Shaping a minibinder against an HD domain protein

The surface this binder covers is built mostly from the helices of its target, an HD domain-containing protein from Bacillales. At one side, a hydrophobic patch and an adjoining loop receive the binder's first helix. The binder's third helix follows a long, largely nonpolar track that ends among charged side chains, while the loop leading toward that helix rests against the end of a target helix.

The target sequence is: MFPDEEAMDDIIYVASVFHDVTKGIEPYQETGSVLVKSLLKDECSQEQLEFISDIIALHNIRNHEELPYYIKLVQDADMLDHFGTMEIWMKFLNSAHGEEHVLEAVQFWESEEYNSYLKKSRGQLNYDRSKSIFDAKLKFEQQFQERFKAECNGEVDFN

The starting minibinder, 65 residues long, is: MMSLRELLELKKRARREFLAANGLTLSDVAAMMGLNFSDEVVEDILTVQSIFTAMNVAELRNDSR

Modelled complex:
């Protein structure tokens, strides 16, 4: 299914690292796709740079199902990095800056808003394997969230 | 090929230079999102996100083979 798989591995990896290099000024996927060509001109062949640039330019679009697999992989990887341990870390970081009480994180994870976000995020993944990774990351989050809630309520169970 | 560390350092410089050319700092970008972080904290967040994205790509590639 993926010809030249090893040759594309480095391209996909580099693109994933730089996909948001110009984030902060919209549309960052367009400016980033241009910047990466000059930034990496001495490190990558022109052919490699065209692939990297294309991935960055298109990594965050929707409703374009006919994209090449190497773009779709980065789209899925970009989505997946919001879940699992990253979700937990970012939630507490945002809570501290919002001056939220500790139990507000529990209320958020149980909220309809968060559950709708989970359903939407899962539905936007391109590949079944990505959905499986999402589900595994969510299982870990739920185990943490349940333990955290229990400890906040004074329950101590070290299973 | 450049190591992940070298890629991240190049990305950090490029982003700061790009934002500075437009009159912005990393803290300004965070503030647009409602977050009041120093440049250093924003850099740490973005660095971790880059690492996680790269790790997720690696996992998807290995399992697709």
């Amino acid at each position: 299914m993926f010809p030249d798989e090893e040759a594309m591995d480095d391209i996909i990896y580099v693109a994933s690292v730089f996909h948001d290099v110009t984030k902060g000024i919209e549309p960052y996927q367009e400016t980033g796709s241009v910047l990466v060509k000059s930034l990496l001109k001495d490190e990558c062949s022109q052919e490699q740079l065209e692939f990297i640039s294309d991935i960055i330019a298109l990594h965050n679009i929707r409703n374009h199902e006919e994209l090449p697999y190497y773009i779709k992989l980065v789209q899925d990887a970009d989505m997946l990095d919001h879940f699992g341990t990253m979700e937990i870390w970012m939630k507490f970081l945002n809570s501290a800056h919002g001056e939220e009480h500790v139990l507000e994180a529990v209320q958020f994870w149980e909220s309809e808003e968060y559950n709708s976000y989970l359903k939407k995020s899962r539905g936007q993944l391109n590949y079944d394997r990505s959905k499986s990774i999402f589900d595994a990351k969510l299982k870990f989050e739920q185990q943490f969230q349940e333990r955290f809630k229990a400890e906040c309520n004074g329950e101590v169970d070290f299973n | 090929m450049m190591s992940l560390r070298e890629l991240l350092e190049l990305k950090k410089r490029a982003r700061r230079e790009f934002l500075a050319a437009n009159g912005l700092t990393l803290s300004d970008v965070a503030a647009m999102m409602g977050l009041n972080f120093s440049d250093e904290v924003v850099e740490d967040i973005l660095t971790v996100q880059s690492i996680f994205t790269a790790m997720n790509v690696a996992e998807l590639r290995n399992d697709s083979r």

Nobody has measured binding here, and every structure and effect described comes from a computational prediction. In each round a script mutates the working design, meaning the best binder so far, and the variant replaces it only if it is predicted to be better. Mutations always refer to the binder, and target residues are identified as such.

Round 1 combines F37K and L60K. In the binder's central loop, F37 lies against target L93 and H97, while L60 in helix 3 nestles among target L73, D76, A77, R129, S130 and I133. By the model's reckoning, the variant is a weaker binder than the starting design, which stays in place. Neither lysine finds a lasting partner, and the binder shifts on the target. Putting charges where two hydrophobic side chains sat probably costs packing, although the loss cannot be divided between them.

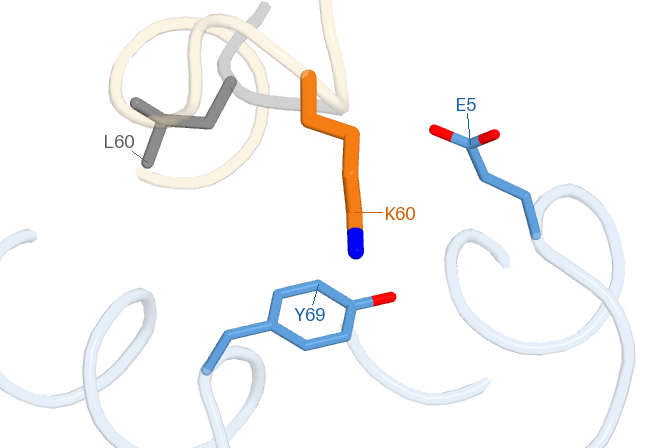
L60K near target E5 and Y69, with the old binder laid onto the new pose, the old side chain in gray, the new one in orange and target residues in blue. Throughout, dashed lines are the polar contacts of just the one model drawn; the discussion ignores those that don't recur across predictions.

Round 2 makes F37Y, adding a hydroxyl to the ring that touches target L93 and H97. Taken on its own, F37Y appears to favor binding in the prediction, and it enters the working design. The tyrosine keeps both contacts and forms hydrogen bonds to the side chain and backbone of target N94. The likely benefit is that it adds a polar interaction without giving up aromatic packing.

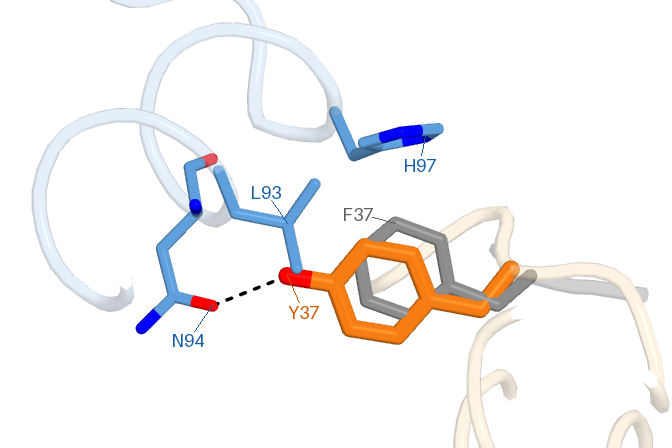
F37Y beside target L93, N94 and H97.

Round 3 pairs R15Y with L35D. R15, in helix 1, forms a salt bridge with target D20, hydrogen bonds to the target backbone at D20 and K23, and touches V21. The binder's loop residue L35 only grazes target N94. The two substitutions are predicted to be neutral with respect to affinity, and neither is kept. Y15 gives up target D20 but lies along V21, T22 and K23 and retains the K23 hydrogen bond, while D35 stays at the margin. The ring's packing may compensate for the lost salt bridge.

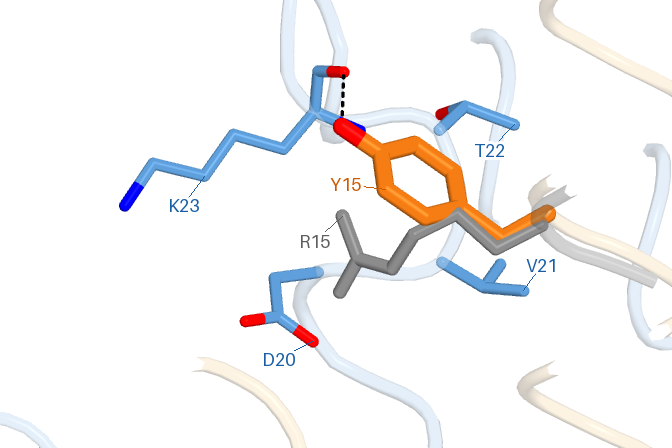
R15Y with target D20, V21, T22 and K23.

Round 4 tries L4V near the start of helix 1, where the leucine leans on target Y13. Set against the working design, the variant is expected to bind more weakly, so L4 stays. Valine makes no persistent contact with the target. It is shorter than leucine and probably cannot reach the tyrosine ring, and its branching next to the backbone also suits a helix less well.

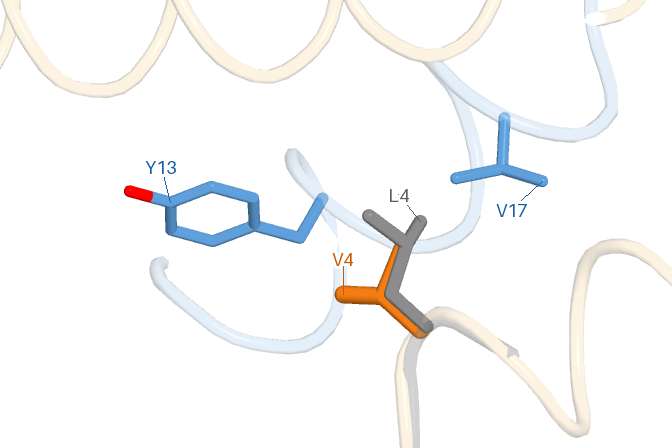
L4V near target Y13 and V17.

Round 5 reverses a charge in the binder's tail with D63R. The aspartate forms a salt bridge with target R129. As the model sees it, the variant is as good a binder as the working design, which is left unchanged. The arginine settles on no target residue. This suggests that the original bridge contributes little, as is common for ion pairs exposed to water.

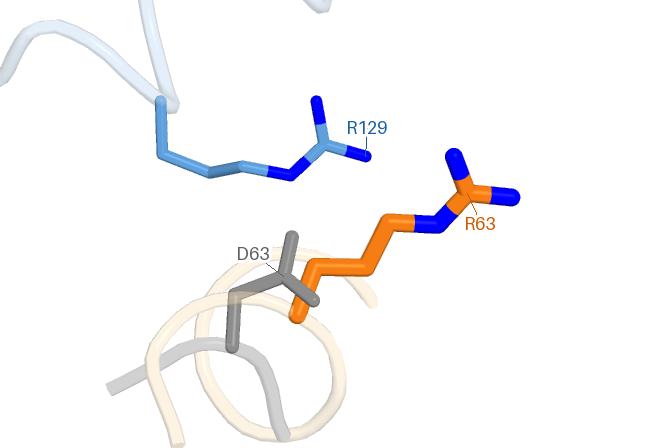
D63R and target R129.

Round 6 makes M33Q in helix 2, where the methionine has no stable contact with the target. By itself, M33Q is predicted to favor binding, and it is carried forward. The glutamine also stays off the target, but the nearby binder loop engages more closely: L35 meets target N94, and N36 forms a backbone-to-backbone hydrogen bond with target H97. An indirect effect on the loop is plausible, though no contact of residue 33 explains the gain.

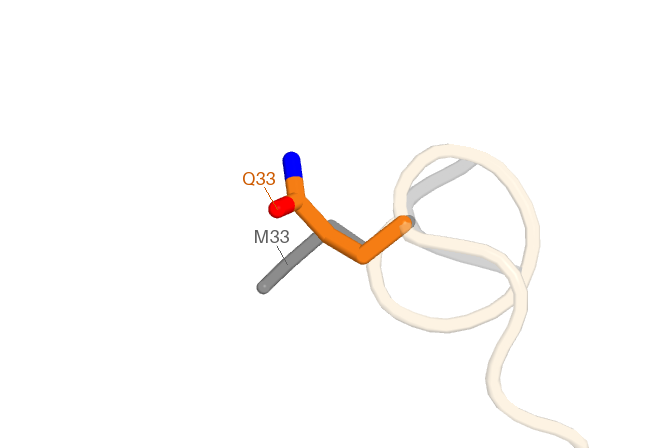
M33Q, with no target residue close enough to be drawn.

Round 7 introduces E59L in helix 3. The glutamate pairs with target R129 and touches target I133. The substitution leaves modelled affinity about where it was and is not adopted. Leucine only brushes those two residues, so a second salt bridge to target R129 seems dispensable, at least when removed singly.

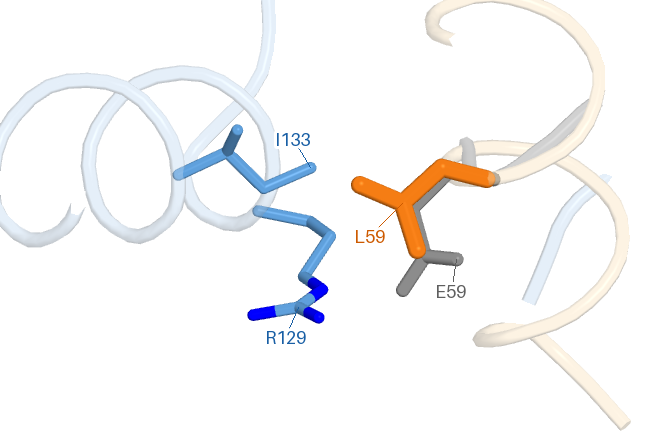
E59L beside target R129 and I133.

Round 8 changes the central loop with L35M and Y37S. L35 rests on target N94, and Y37 hydrogen bonds to that residue while covering target L93 and H97. Compared with the working design, the variant is computed to bind more weakly and is dropped. M35 now reaches target L93 and H97, and S37 hydrogen bonds to H97, but the tyrosine's bonds to N94 are gone, as is the backbone bond from binder N36. Losing the ring is a reasonable suspect, although neither mutation is tested alone.

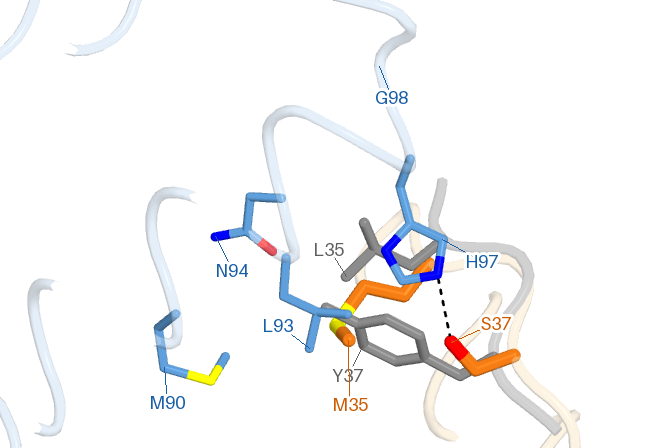
Y37S and L35M among target M90, L93, N94 and H97.

Round 9 combines L35V and S64T. L35 contacts target N94, and S64, in the tail, contacts target F2. By the model's reckoning, this variant binds about as well as the working design, so nothing is carried over. V35 only skims target N94, and T64 makes glancing contact with target L73. Neither of the original contacts seems to bear much load.

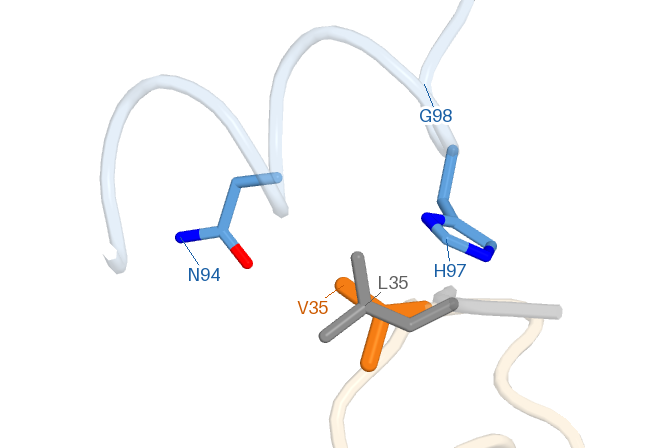
L35V near target N94, H97 and G98.

Round 10 pairs R61M with D63R. At the end of helix 3, R61 forms a salt bridge with target D9 and a hydrogen bond to the backbone of target P3, while D63 pairs with target R129. Taken together, the mutations appear to favor binding in the model, and both join the working design. M61 lies against target D9 and I12, and R63 forms salt bridges with target E5 and D9. Recall that D63R alone is neutral in round 5, where it finds no partner. Perhaps removing R61 frees the acidic patch for the new arginine while methionine adds nonpolar contact, but R61M is not tested separately.

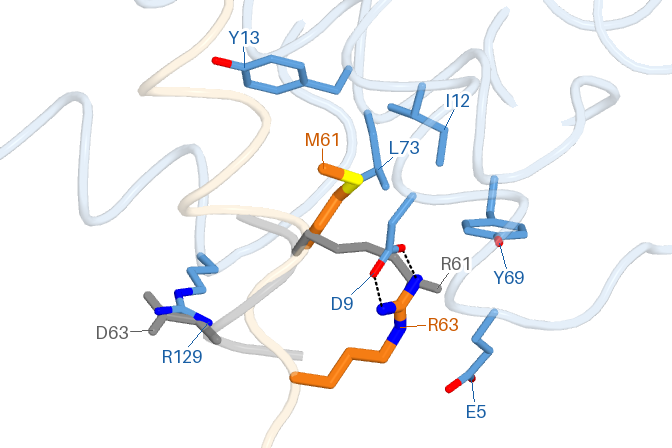
R61M and D63R with target residues including E5, D9, I12 and R129.

Round 11 makes M2R and T53S. Near the binder's amino terminus, M2 touches target E43. In helix 3, T53 fits against target S16, H19 and A77 and hydrogen bonds to D81. The substitutions reduce predicted affinity and are discarded. R2 gains a salt bridge with target E43, while S53 hydrogen bonds to target S16 and loses the threonine's other partners. Threonine's methyl group may both fill space and orient the hydroxyl, though M2R could also be responsible.

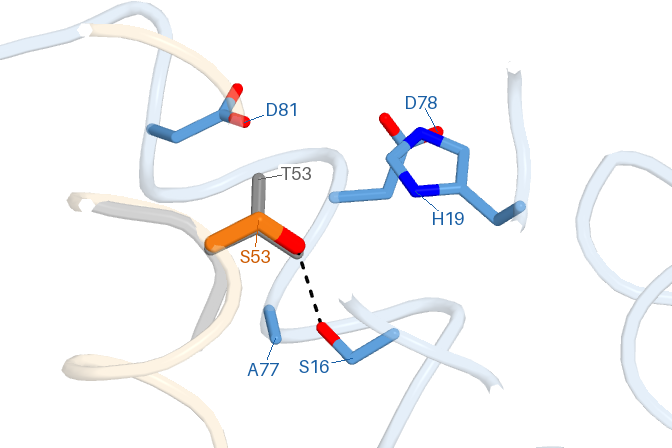
T53S among target S16, H19, A77 and D81.

Round 12 tries M2R with Q49H. M2 again starts beside target E43, and Q49, in helix 3, lies against target M86. So, the variant versus the working design: the variant is predicted to bind more weakly, and it is set aside. R2 again bridges to target E43, and H49 leaves target M86 to hydrogen bond with target H19 and D81. New polar contacts may fail to repay the cost of displacing water. M2R is common to this loss and the previous one, which makes it suspect without isolating it.

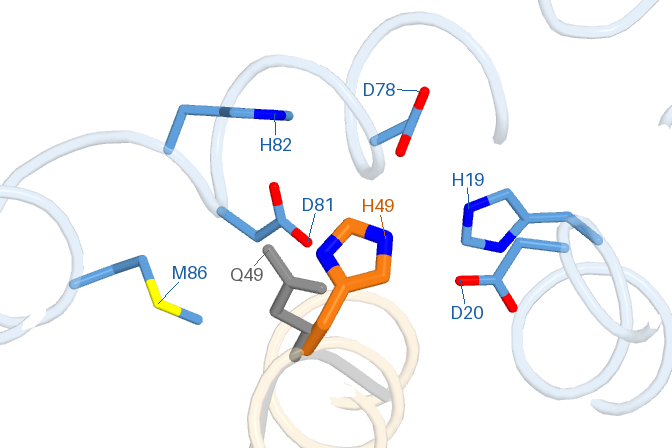
Q49H with target residues including H19, D81 and M86.

Round 13 makes L10I in helix 1, where the leucine touches target F18. The model finds the variant as good a binder as the working design, and L10 is retained. Isoleucine keeps target F18 and also reaches target L40. This part of the hydrophobic patch apparently accepts either shape of side chain.

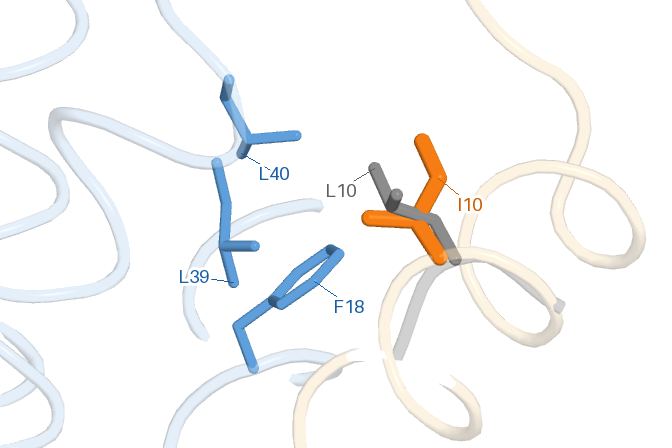
L10I beside target F18, L39 and L40.

Round 14 combines I45M and V48I in helix 3. I45 sits against target W89, M90 and L93, and V48 against target W89. As a pair, the mutations appear binding-neutral in the prediction and are not kept. Each new side chain has the same partners as the old one, suggesting that this nonpolar stretch is not particular about exact shape.

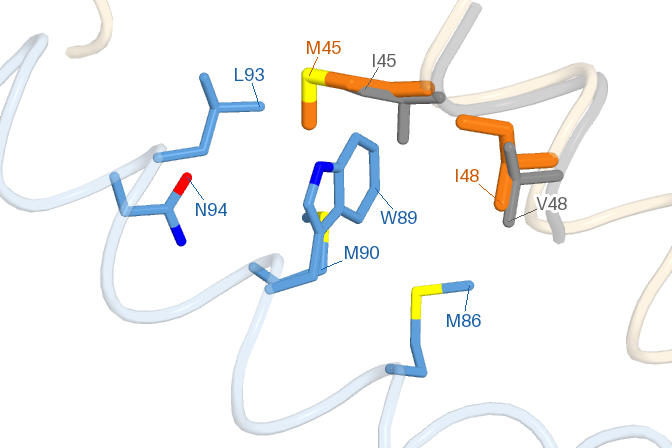
I45M and V48I facing target M86, W89, M90 and L93.

Round 15 introduces V57H. This helix 3 valine is surrounded by target Y13, S16, L73, V74 and A77. The substitution sharply reduces predicted affinity, and V57 stays. Histidine touches only target I12 and Y13, losing the contacts on the opposite helix. The likely reason is that a larger, polar ring cannot fit the snug and mostly nonpolar recess that valine fills.

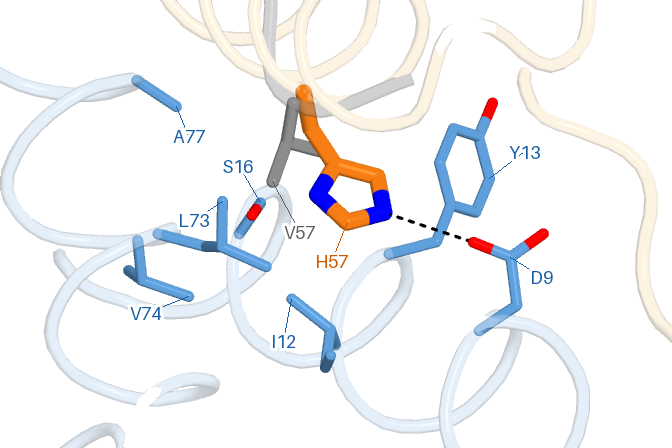
V57H among target I12, Y13, S16, L73, V74 and A77.

Round 16 pairs F52Y with L60F, both in helix 3. F52 rests on target M86, and L60 lies among target D76, A77, R129, S130 and I133. Against the working design, the variant is expected to bind more weakly and is rejected. Y52 adds contacts with target D81 and T85, including a hydrogen bond to T85. F60 keeps target R129 but exchanges its other partners for target L73 and Y127. The phenyl ring may be too bulky for the leucine's site, though a cost from F52Y cannot be excluded.

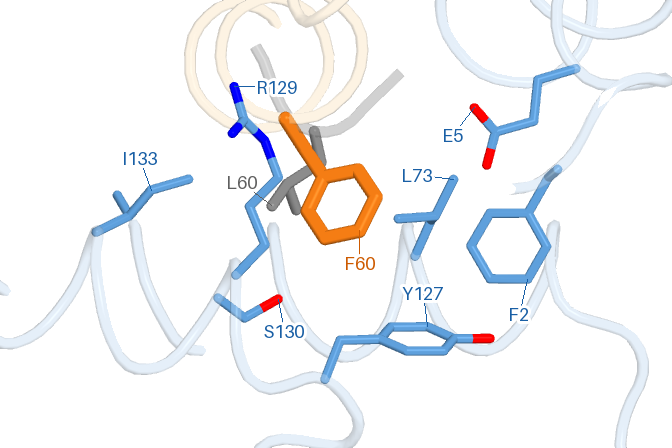
L60F with target residues including L73, Y127, R129 and I133.

Round 17 makes V48A, trimming a side chain that touches target W89. Taken on its own, V48A is computed to be binding-neutral, and the working design keeps valine. Alanine still reaches the tryptophan. Together with the isoleucine of round 14, this suggests that size matters little here among the nonpolar residues tried.

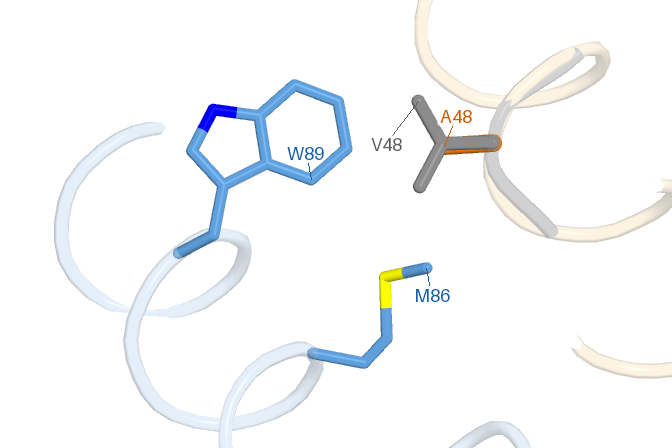
V48A near target M86 and W89.

Round 18 tries L35Y in the central loop, where the leucine contacts target N94. The substitution is neutral with respect to predicted affinity and is not adopted. Tyrosine touches the same residue and finds no additional partner. With aspartate and valine also tolerated in paired mutations, position 35 looks like a permissive spot on the rim of the interface.

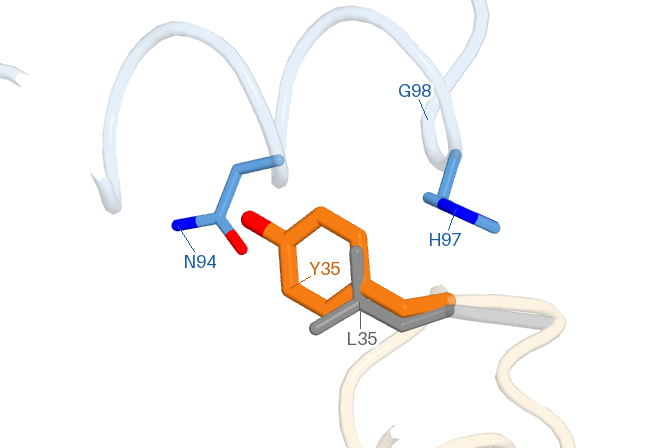
L35Y beside target N94, H97 and G98.

Round 19 makes L8G in helix 1, where the leucine only grazes target V17. So, the variant versus the working design: the variant is predicted to bind far more weakly, and L8 stays. Glycine has no lasting target contact, but so small a change in contacts does not explain so large a loss. Glycine tends to destabilize helices, and removing the leucine may also weaken the binder's own packing.

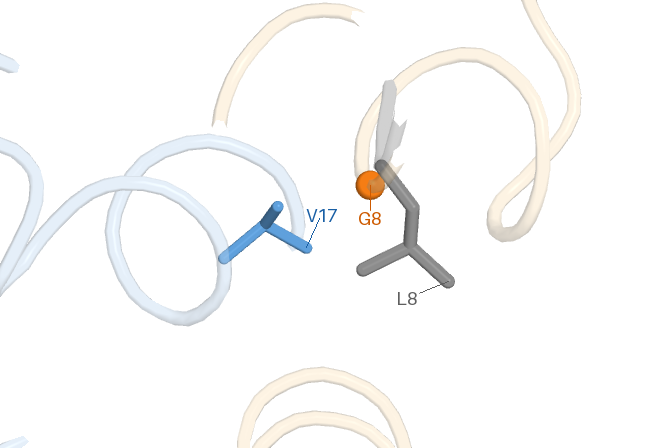
L8G near target V17.

The best design overall is the one reached in round 10, carrying M33Q, F37Y, R61M and D63R. It is predicted to be a far better binder than the starting design, and its interface is modelled with confidence.

Its sequence is: MMSLRELLELKKRARREFLAANGLTLSDVAAMQGLNYSDEVVEDILTVQSIFTAMNVAELMNRSR

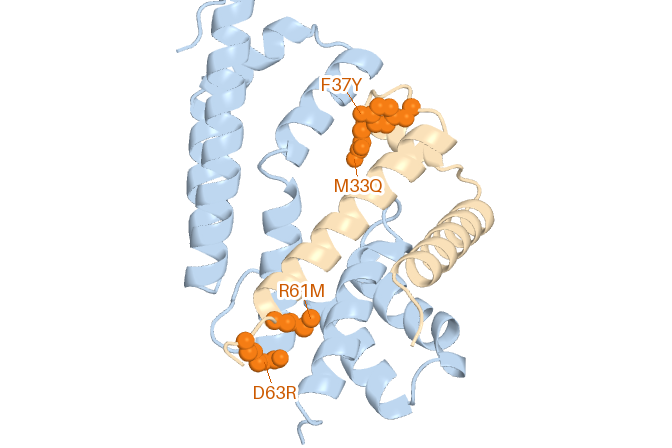
The whole final complex, with the target in pale blue, the binder in pale orange and the side chains that differ from the start as orange spheres.

Against this target, the predictions favor closely fitting nonpolar side chains along helix 3. The clearest case is valine at binder position 57, between target Y13 and A77, where histidine is very costly. Leucine at 60 and threonine at 53 also look worth keeping, although that evidence comes from paired mutations. In helix 1, the predictions favor leucine at 4, long enough to reach target Y13, and leucine at 8, probably to support the fold.

In the central loop they favor an aromatic residue at 37, best of those tried a tyrosine that covers target L93 and H97 and hydrogen bonds to N94, with glutamine nearby at 33. At the binder's far end they favor methionine at 61 together with arginine at 63, facing target I12 and the acidic E5 and D9. Binder positions 10, 15, 35, 45, 48 and 59 show room for variation. What the predictions discourage is bulk or charge in the fitted nonpolar sites, glycine in place of the leucine at 8, and the assumption that an extra salt bridge or hydrogen bond will make up for lost packing.